Researcher: The target is an acyltransferase, or possibly one domain of it, with this sequence: MKAVLKEIWKRYKSIASELTRRWYTFKVRERASSVGKQLRVNGPSNVNSNTSLGDNVNFNGIEVRGDGELTIGDNFHSGPDVRILTRNHNYDDGDAIPYDDTYIRNPVRIGDNVWVGAGVTIIPGVEIGEAAIVQAGSTVVEDVPSGAIVGGHPAEQFSERDMKHYNQLKAKNKHY

The starting minibinder is: DEELIREMAREKAKFRSMIRREAAELADEDDDDDDDDDDGGTEKRRIAISVFLFLYSMPEAMEKLAKAD

A model of the two together, with the target as the first chain:
């Protein structure tokens, strides 16, 4: 009895997990303007109609706020609870305080092979270079150079990838 | 056993949260339509909610079976 119940439970979890992933992936694919091959979304996510995703994009939960442009390259990975802001209220060139009913949109661009940790916030206009790593919990307020490892609030570079090893793996198409 | 029951409770809570989120999204879609007939998206969300309600009920039923022994 208990052994059979445990086996049924394992089967149930596997099916439930797959259905959940398919639903989250479907929602992102329907909302984005373009999506490459092999999209996998494992957690609650919300993208906008100006989002372009490359191939082999994987994320456990991203919320894109605003209707500004977002571009993510190939082989992107993220943890859950990532927020990407793409617009601000017009607080300096409008006709009301603290802002009026207009918005300033600045695109966010993320290159290939980037890893963004859980709980990261990215503000409008940021460009994250290829191969960068953003430590979990960081607030990214300025561009991140290719291959940089950044963290903190605000995020600052504290390390870098071994780009020789990275380029060897990239040349061999060794993507997770 | 105790760990299995805790797993079932966590799974039940996960689907309750998913159902609440999807139901809120469905309510917003009904307010936002201006006549682009989005039968595909709204109907697929209703089907997904039904599937998640079924998945939600499974941990509870299995918990009762585990406790009945």
């Amino acid at each position: 009895m208990k052994a059979v119940l445990k086996e049924i439970w394992k089967r149930y979890k596997s099916i439930a997990s797959e259905l959940t992933r398919r639903w989250y992936t479907f929602k992102v694919r329907e909302r984005a303007s373009s999506v490459g091959k092999q999209l996998r979304v494992n957690g609650p996510s919300n993208v906008n109609s100006n989002t372009s995703l490359g191939d082999n994009v994987n994320f456990n939960g991203i919320e894109v706020r605003g209707d500004g442009e977002l571009t993510i390259g190939d082989n992107f990975h993220s943890g859950p609870d990532v927020r990407i802001l793409t617009r601000n209220h017009n607080y300096d060139d409008g006709d009301a305080i603290p802002y009026d009913d207009t918005y300033i949109r600045n695109p966010v661009r993320i290159g290939d092979n980037v890893w963004v940790g859980a709980g990261v916030t990215i503000i409008p206009g940021v460009e994250i270079g290829e191969a960068a790593i953003v430590q979990a919990g960081s607030t990214v307020v300025e561009d991140v150079p290719s291959g940089a490892i950044v963290g903190g609030h605000p995020a600052e570079q504290f390390s870098e990838r071994d780009m020789k090893h990275y380029n060897q793996l990239k040349a061999k198409n060794k993507h997770y | 056993d105790e760990e299995l029951i805790r797993e079932m409770a966590r799974e039940k809570a996960k689907f309750r949260s998913m159902i609440r989120r999807e139901a809120a999204e469905l309510a917003d879609e009904d307010d936002d339509d201006d006549d682009d007939d989005d039968d595909g998206g709204t109907e697929k969300r209703r089907i997904a909610i039904s599937v998640f309600l079924f998945l939600y009920s499974m941990p509870e039923a299995m918990e009762k079976l585990a406790k009945a022994d």

Modeller: All structures and binding outcomes here are computed, not measured.

Researcher: Is L4→Y/M8→L/R21→W likely to gain or lose affinity?

Modeller: Likely to lose a great deal. Binder L4 and M8, in helix 1, rest against target W9, with L4 also reaching K6, while R21 only grazes target P44. The variant cannot be placed reliably, so its contacts are unknown and no single mutation can be blamed.

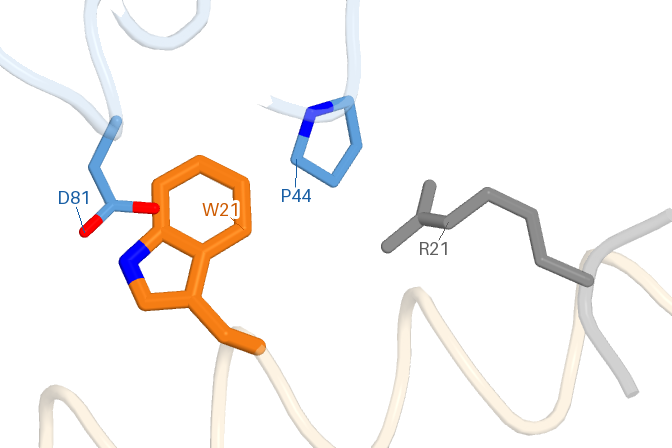
R21→W near target P44 and D81, with the variant overlaid on the earlier pose, the old side chain gray, the new orange and target residues blue. Here and below, any dashes link polar atoms that lie close in one sampled model; a bond that most other predictions lack is treated as absent in the text.

Researcher: Suppose I claim E22→Q/K44→E/V51→A binds better than the baseline. Do you agree?

Modeller: No, it is predicted to bind far worse, with an uncertain pose. Binder E22 hydrogen-bonds to target W23 and forms a salt bridge with K27, which neutral glutamine cannot do. In helix 2, K44 lies against target F26 and V51 skims L19. Any of the three changes could contribute.

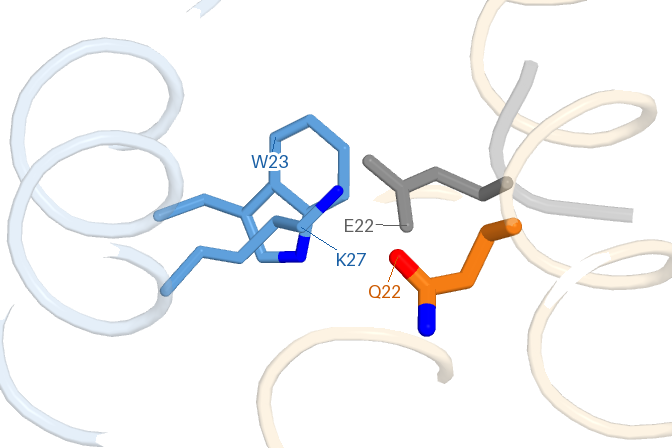
E22→Q with target W23 and K27.

Researcher: How would you categorise R45→K: enhancing, reducing or neutral?

Modeller: Affinity-reducing, by prediction. Both side chains touch target W23, and lysine even avoids arginine's closeness to the positive K27 and R31. Binder R21 now approaches target K27, but E25 also pairs with it, so the contacts give no clear explanation.

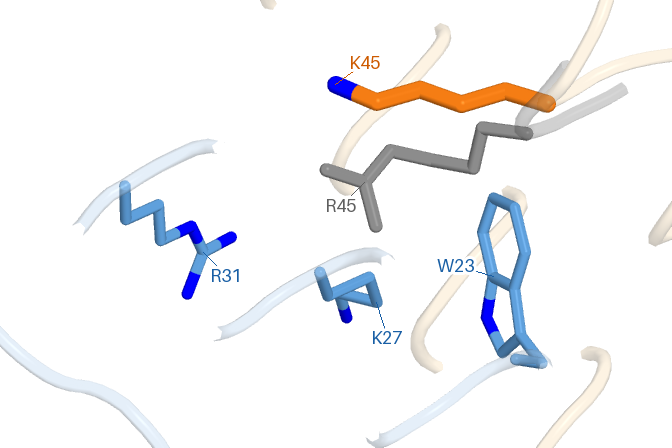
R45→K with target W23, K27 and R31.

Researcher: Would you keep L55→Y or drop it?

Modeller: Drop it; predicted binding suffers badly. In helix 2, tyrosine retains leucine's backbone hydrogen bond to target Y12 and its contacts with Y12 and A16, adding I15 and L19. But binder R45 leaves target W23. The larger ring may push the helix out of position, despite touching more residues.

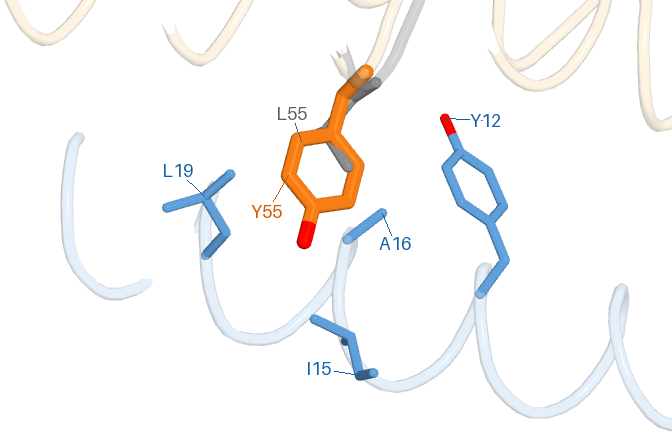
L55→Y with target Y12, I15, A16 and L19.

Researcher: If I skip E7→A/L55→M/P59→Y, do I miss a better binder?

Modeller: No, computed binding declines. Alanine at binder position 7 gives up a hydrogen bond to target W9 and a salt bridge to K13, although E11 takes over the latter. M55 adds target L19, and Y59 meets W9 and Y12 as proline does. The lost polar contacts are a plausible cost, but the mutations are not separated.

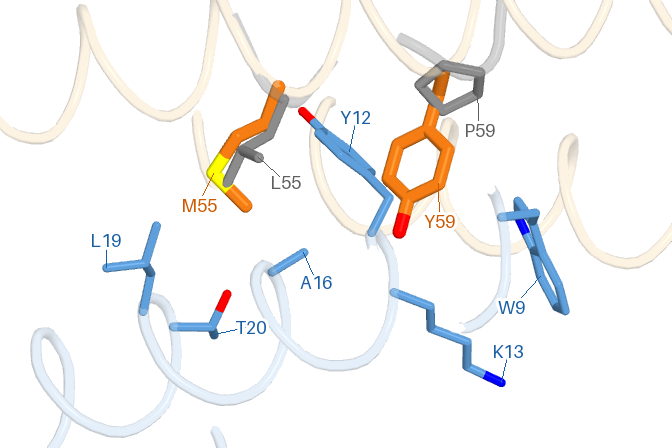
L55→M/P59→Y with target W9, Y12, K13, A16, L19 and T20.

Researcher: Should E11→Y gain or lose affinity?

Modeller: It is predicted to gain, and becomes the baseline. Glutamate in helix 1 touches target W9 and Y12; tyrosine keeps both and adds K13, though binder L4 loses target K6. A ring probably suits these aromatic neighbours and lysine's hydrocarbon stem better than a carboxylate does.

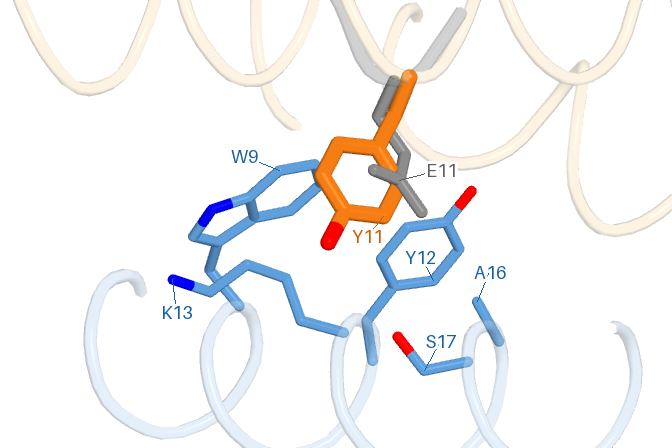
E11→Y with target W9, Y12, K13, A16 and S17.

Researcher: My next claim is that M8→I improves on this baseline. Agreed?

Modeller: No, the prediction is weaker binding. Both residues contact target W9, and binder L55 even gains target L19, so the contacts do not account for it. Flexible methionine may fit the tryptophan better than branched isoleucine.

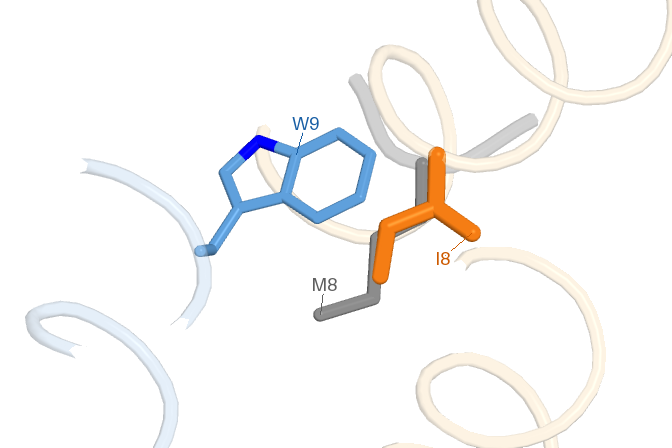
M8→I with target W9.

Researcher: Which category does E22→Q alone fall into?

Modeller: Affinity-reducing in the model. Glutamine still touches target W23 but loses the hydrogen bond to it, along with both the contact and the salt bridge to K27. Binder R45 gains a bridge to target E30, which apparently does not compensate. With size almost unchanged, the negative charge seems to matter.

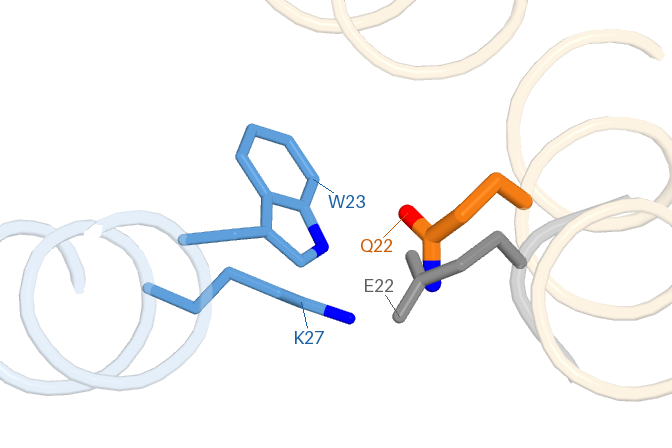
E22→Q with target W23 and K27.

Researcher: Keep or drop K14→A/M18→N/F52→P?

Modeller: Drop it; binding is expected to fall sharply, and no trustworthy pose emerges. Binder K14 only brushes target T20, but M18 covers T20 and Y24, and F52 meets W23. Asparagine is shorter and polar, and proline could disrupt helix 2, though neither effect is isolated.

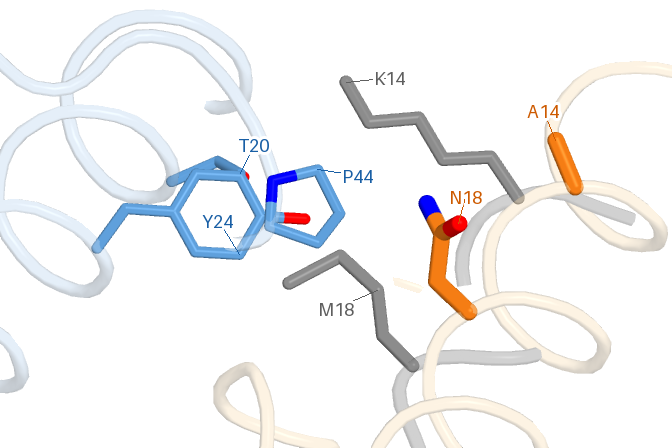
M18→N/K14→A with target T20, Y24 and P44.

Researcher: Would leaving out D1→K/Y11→F/P59→W cost me a better binder?

Modeller: No, predicted binding is far poorer, and the placement is unreliable. Binder D1 pairs with target K2 and K6, which would tend to repel lysine. Y11 loses its hydroxyl, and tryptophan at 59 may crowd target W9 and Y12. Their shares cannot be told apart.

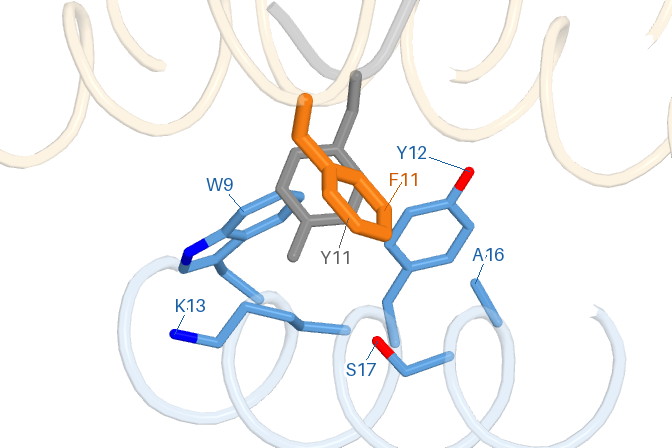
Y11→F with target W9, Y12, K13, A16 and S17.

Researcher: What do you expect for the affinity of F15→Y/G41→L/P59→A?

Modeller: A predicted gain, so all three join Y11 in the baseline. Binder Y15 keeps phenylalanine's contact with target A16 and adds hydrogen bonds to the A16 backbone and T20. L41 reaches target F26, where glycine has no lasting contact. A59 still touches target W9 and Y12, and may steady helix 2 better than proline. Each is plausible, but the credit belongs to the set.

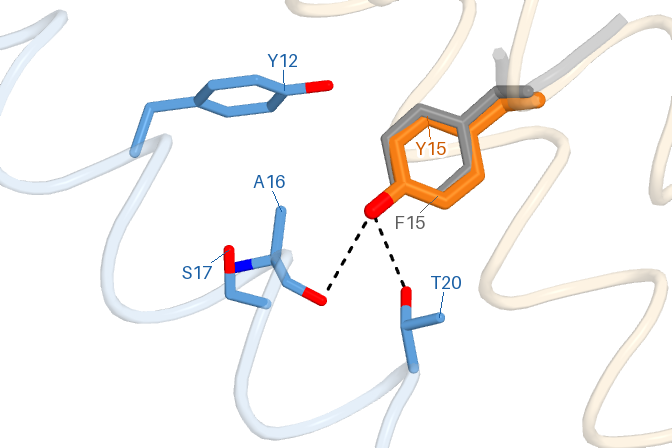
F15→Y with target Y12, A16, S17 and T20.

Researcher: Would you agree that M62→F binds better than that?

Modeller: No, it is predicted to be about equal, so the baseline stands. Phenylalanine keeps target L5, W9 and Y12 and adds I8. Binder L65 gains target L5 while M8 loses it, and A59 loses target W9. This looks like an even trade.

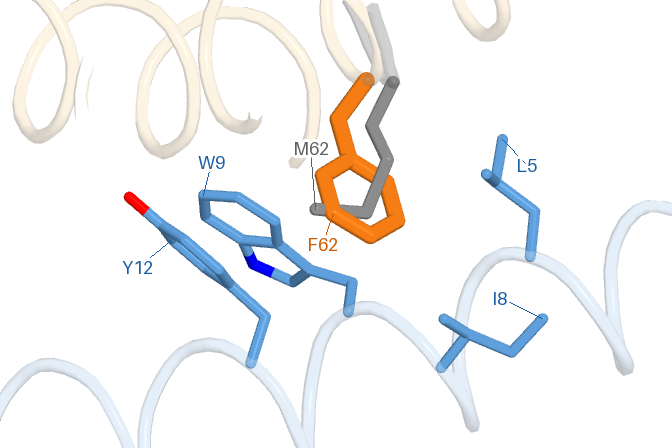
M62→F with target L5, I8, W9 and Y12.

Researcher: How do you classify E22→Q on the current baseline?

Modeller: Again affinity-reducing, by prediction. The hydrogen bond to target W23 and the salt bridge to K27 both disappear. Binder E25 pairs with K27 instead, but that apparently cannot replace a glutamate engaging both residues.

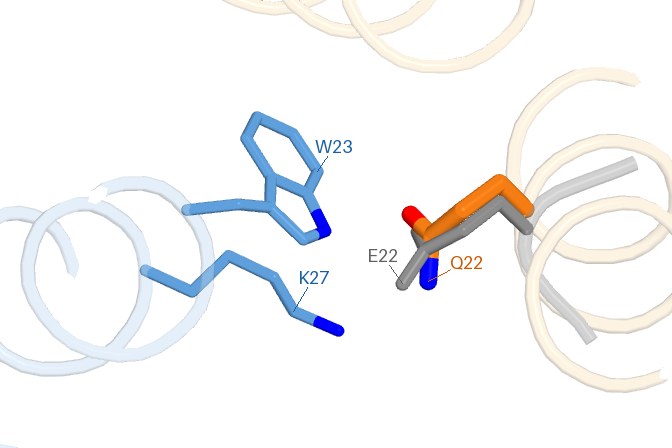
E22→Q with target W23 and K27.

Researcher: Is D31→V one to keep or drop?

Modeller: Either way; computed binding hardly shifts, and the baseline keeps D31. It lies in the binder's acidic loop, where neither aspartate nor valine makes lasting contact with the target.

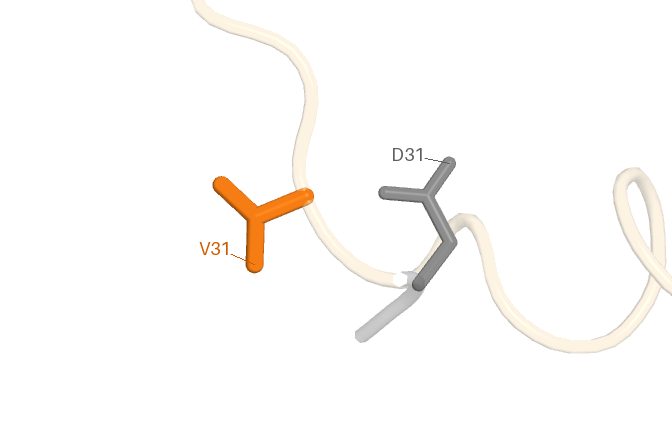
D31→V, with the old binder overlaid on the new pose and no target residue close enough to draw.

Researcher: If I pass over M62→I, am I missing a better binder?

Modeller: No, it is expected to bind about the same. Isoleucine keeps target W9 and Y12 and swaps L5 for I8, while binder L65 replaces M8 against target L5. This patch seems to accept several hydrophobic shapes.

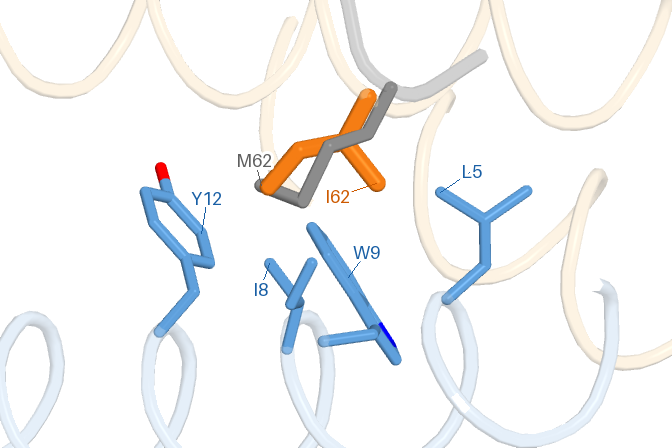
M62→I with target L5, I8, W9 and Y12.

Researcher: Is E7→D/K44→A/L65→I likely to raise or lower affinity?

Modeller: Likely neither, so the baseline stays. Binder D7 packs less against target K13 but preserves that salt bridge and the hydrogen bond to W9. A44 keeps target F26 and adds W23, and I65 sits closer to L5. The main interactions survive, though small effects could cancel.

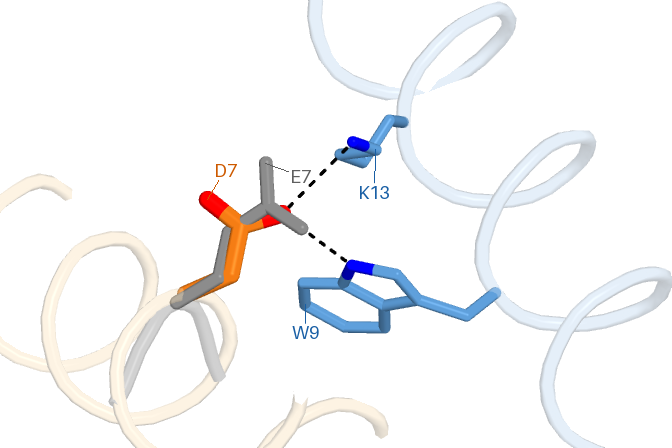
E7→D with target W9 and K13.

Researcher: Say I claim K14→F/R45→H/M62→F beats the baseline. Your view?

Modeller: I disagree; the prediction is roughly level. Binder F14 settles against target T20, H45 keeps W23 without placing a like charge by K27, and F62 adds I8. However, binder M8, Y11 and A59 lose target L5, Y12 and W9 respectively, which may offset the gains.

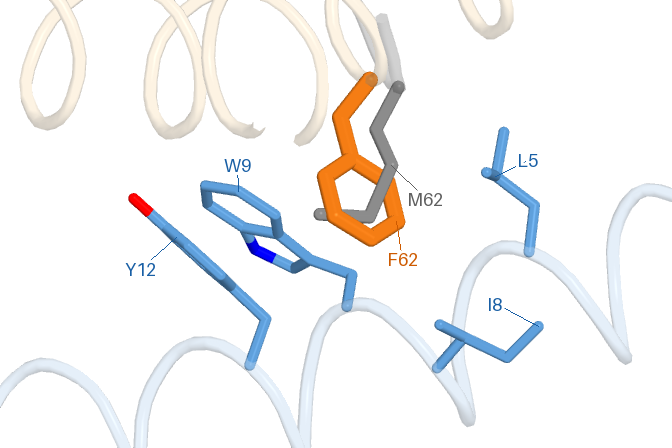
M62→F with target L5, I8, W9 and Y12.

Researcher: And what category is E7→D/R45→H/M62→F?

Modeller: Affinity-neutral in the model. Binder D7 holds its polar bonds to target W9 and K13 but sheds its packing against them. H45 stays on target W23 and F62 adds I8, while binder Y11 loses target Y12. Again the contacts appear to be redistributed without benefit.

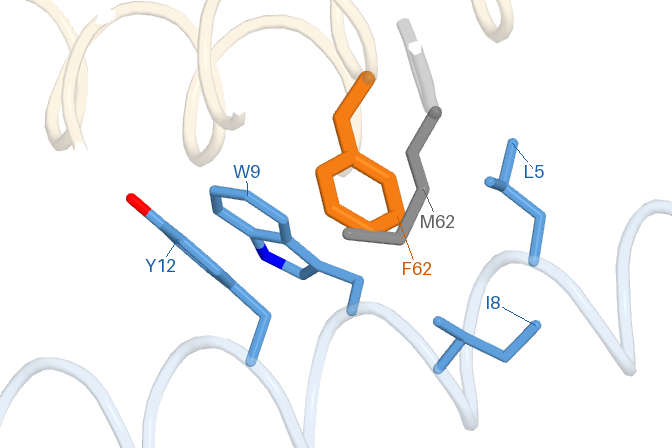
M62→F with target L5, I8, W9 and Y12.

Researcher: Which design is best overall?

Modeller: The one carrying E11→Y/F15→Y/G41→L/P59→A, predicted to bind far better than the start, with a confidently modelled interface: DEELIREMARYKAKYRSMIRREAAELADEDDDDDDDDDDGLTEKRRIAISVFLFLYSMAEAMEKLAKAD

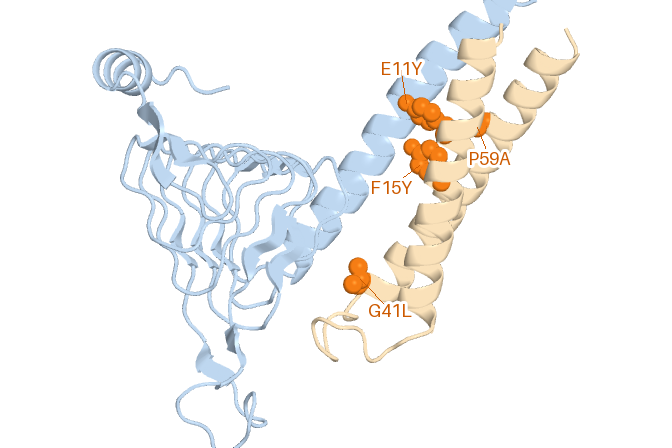
The final complex, with the target pale blue, the binder pale orange and side chains that differ from the start as orange spheres.

Researcher: What does this target want from a binder?

Modeller: The predictions favor two helices covering a largely aromatic helical face. Around target W9 and Y12, they favor tyrosine at binder position 11, methionine over isoleucine at 8, leucine over tyrosine at 55, and a hydrophobic residue at 62, where methionine, phenylalanine and isoleucine all serve. Binder M18 covers target T20 and Y24, while R45, A48 and F52 gather around W23. Y15, L41 and A59 are favored together, offering hydrogen bonds to target A16 and T20, cover for F26 and a small side chain beside W9 and Y12.

Acids facing the target's lysines complete the interface. The evidence is clearest for binder E22 by target K27, and weaker for D1 by K6 and glutamate or aspartate at 7 by K13. The predictions argue against neutralising E22, putting lysine at 45 or adding aromatic bulk at 55. Proline at 52 and large rings at 59 are also suspect, though they appear only alongside other mutations.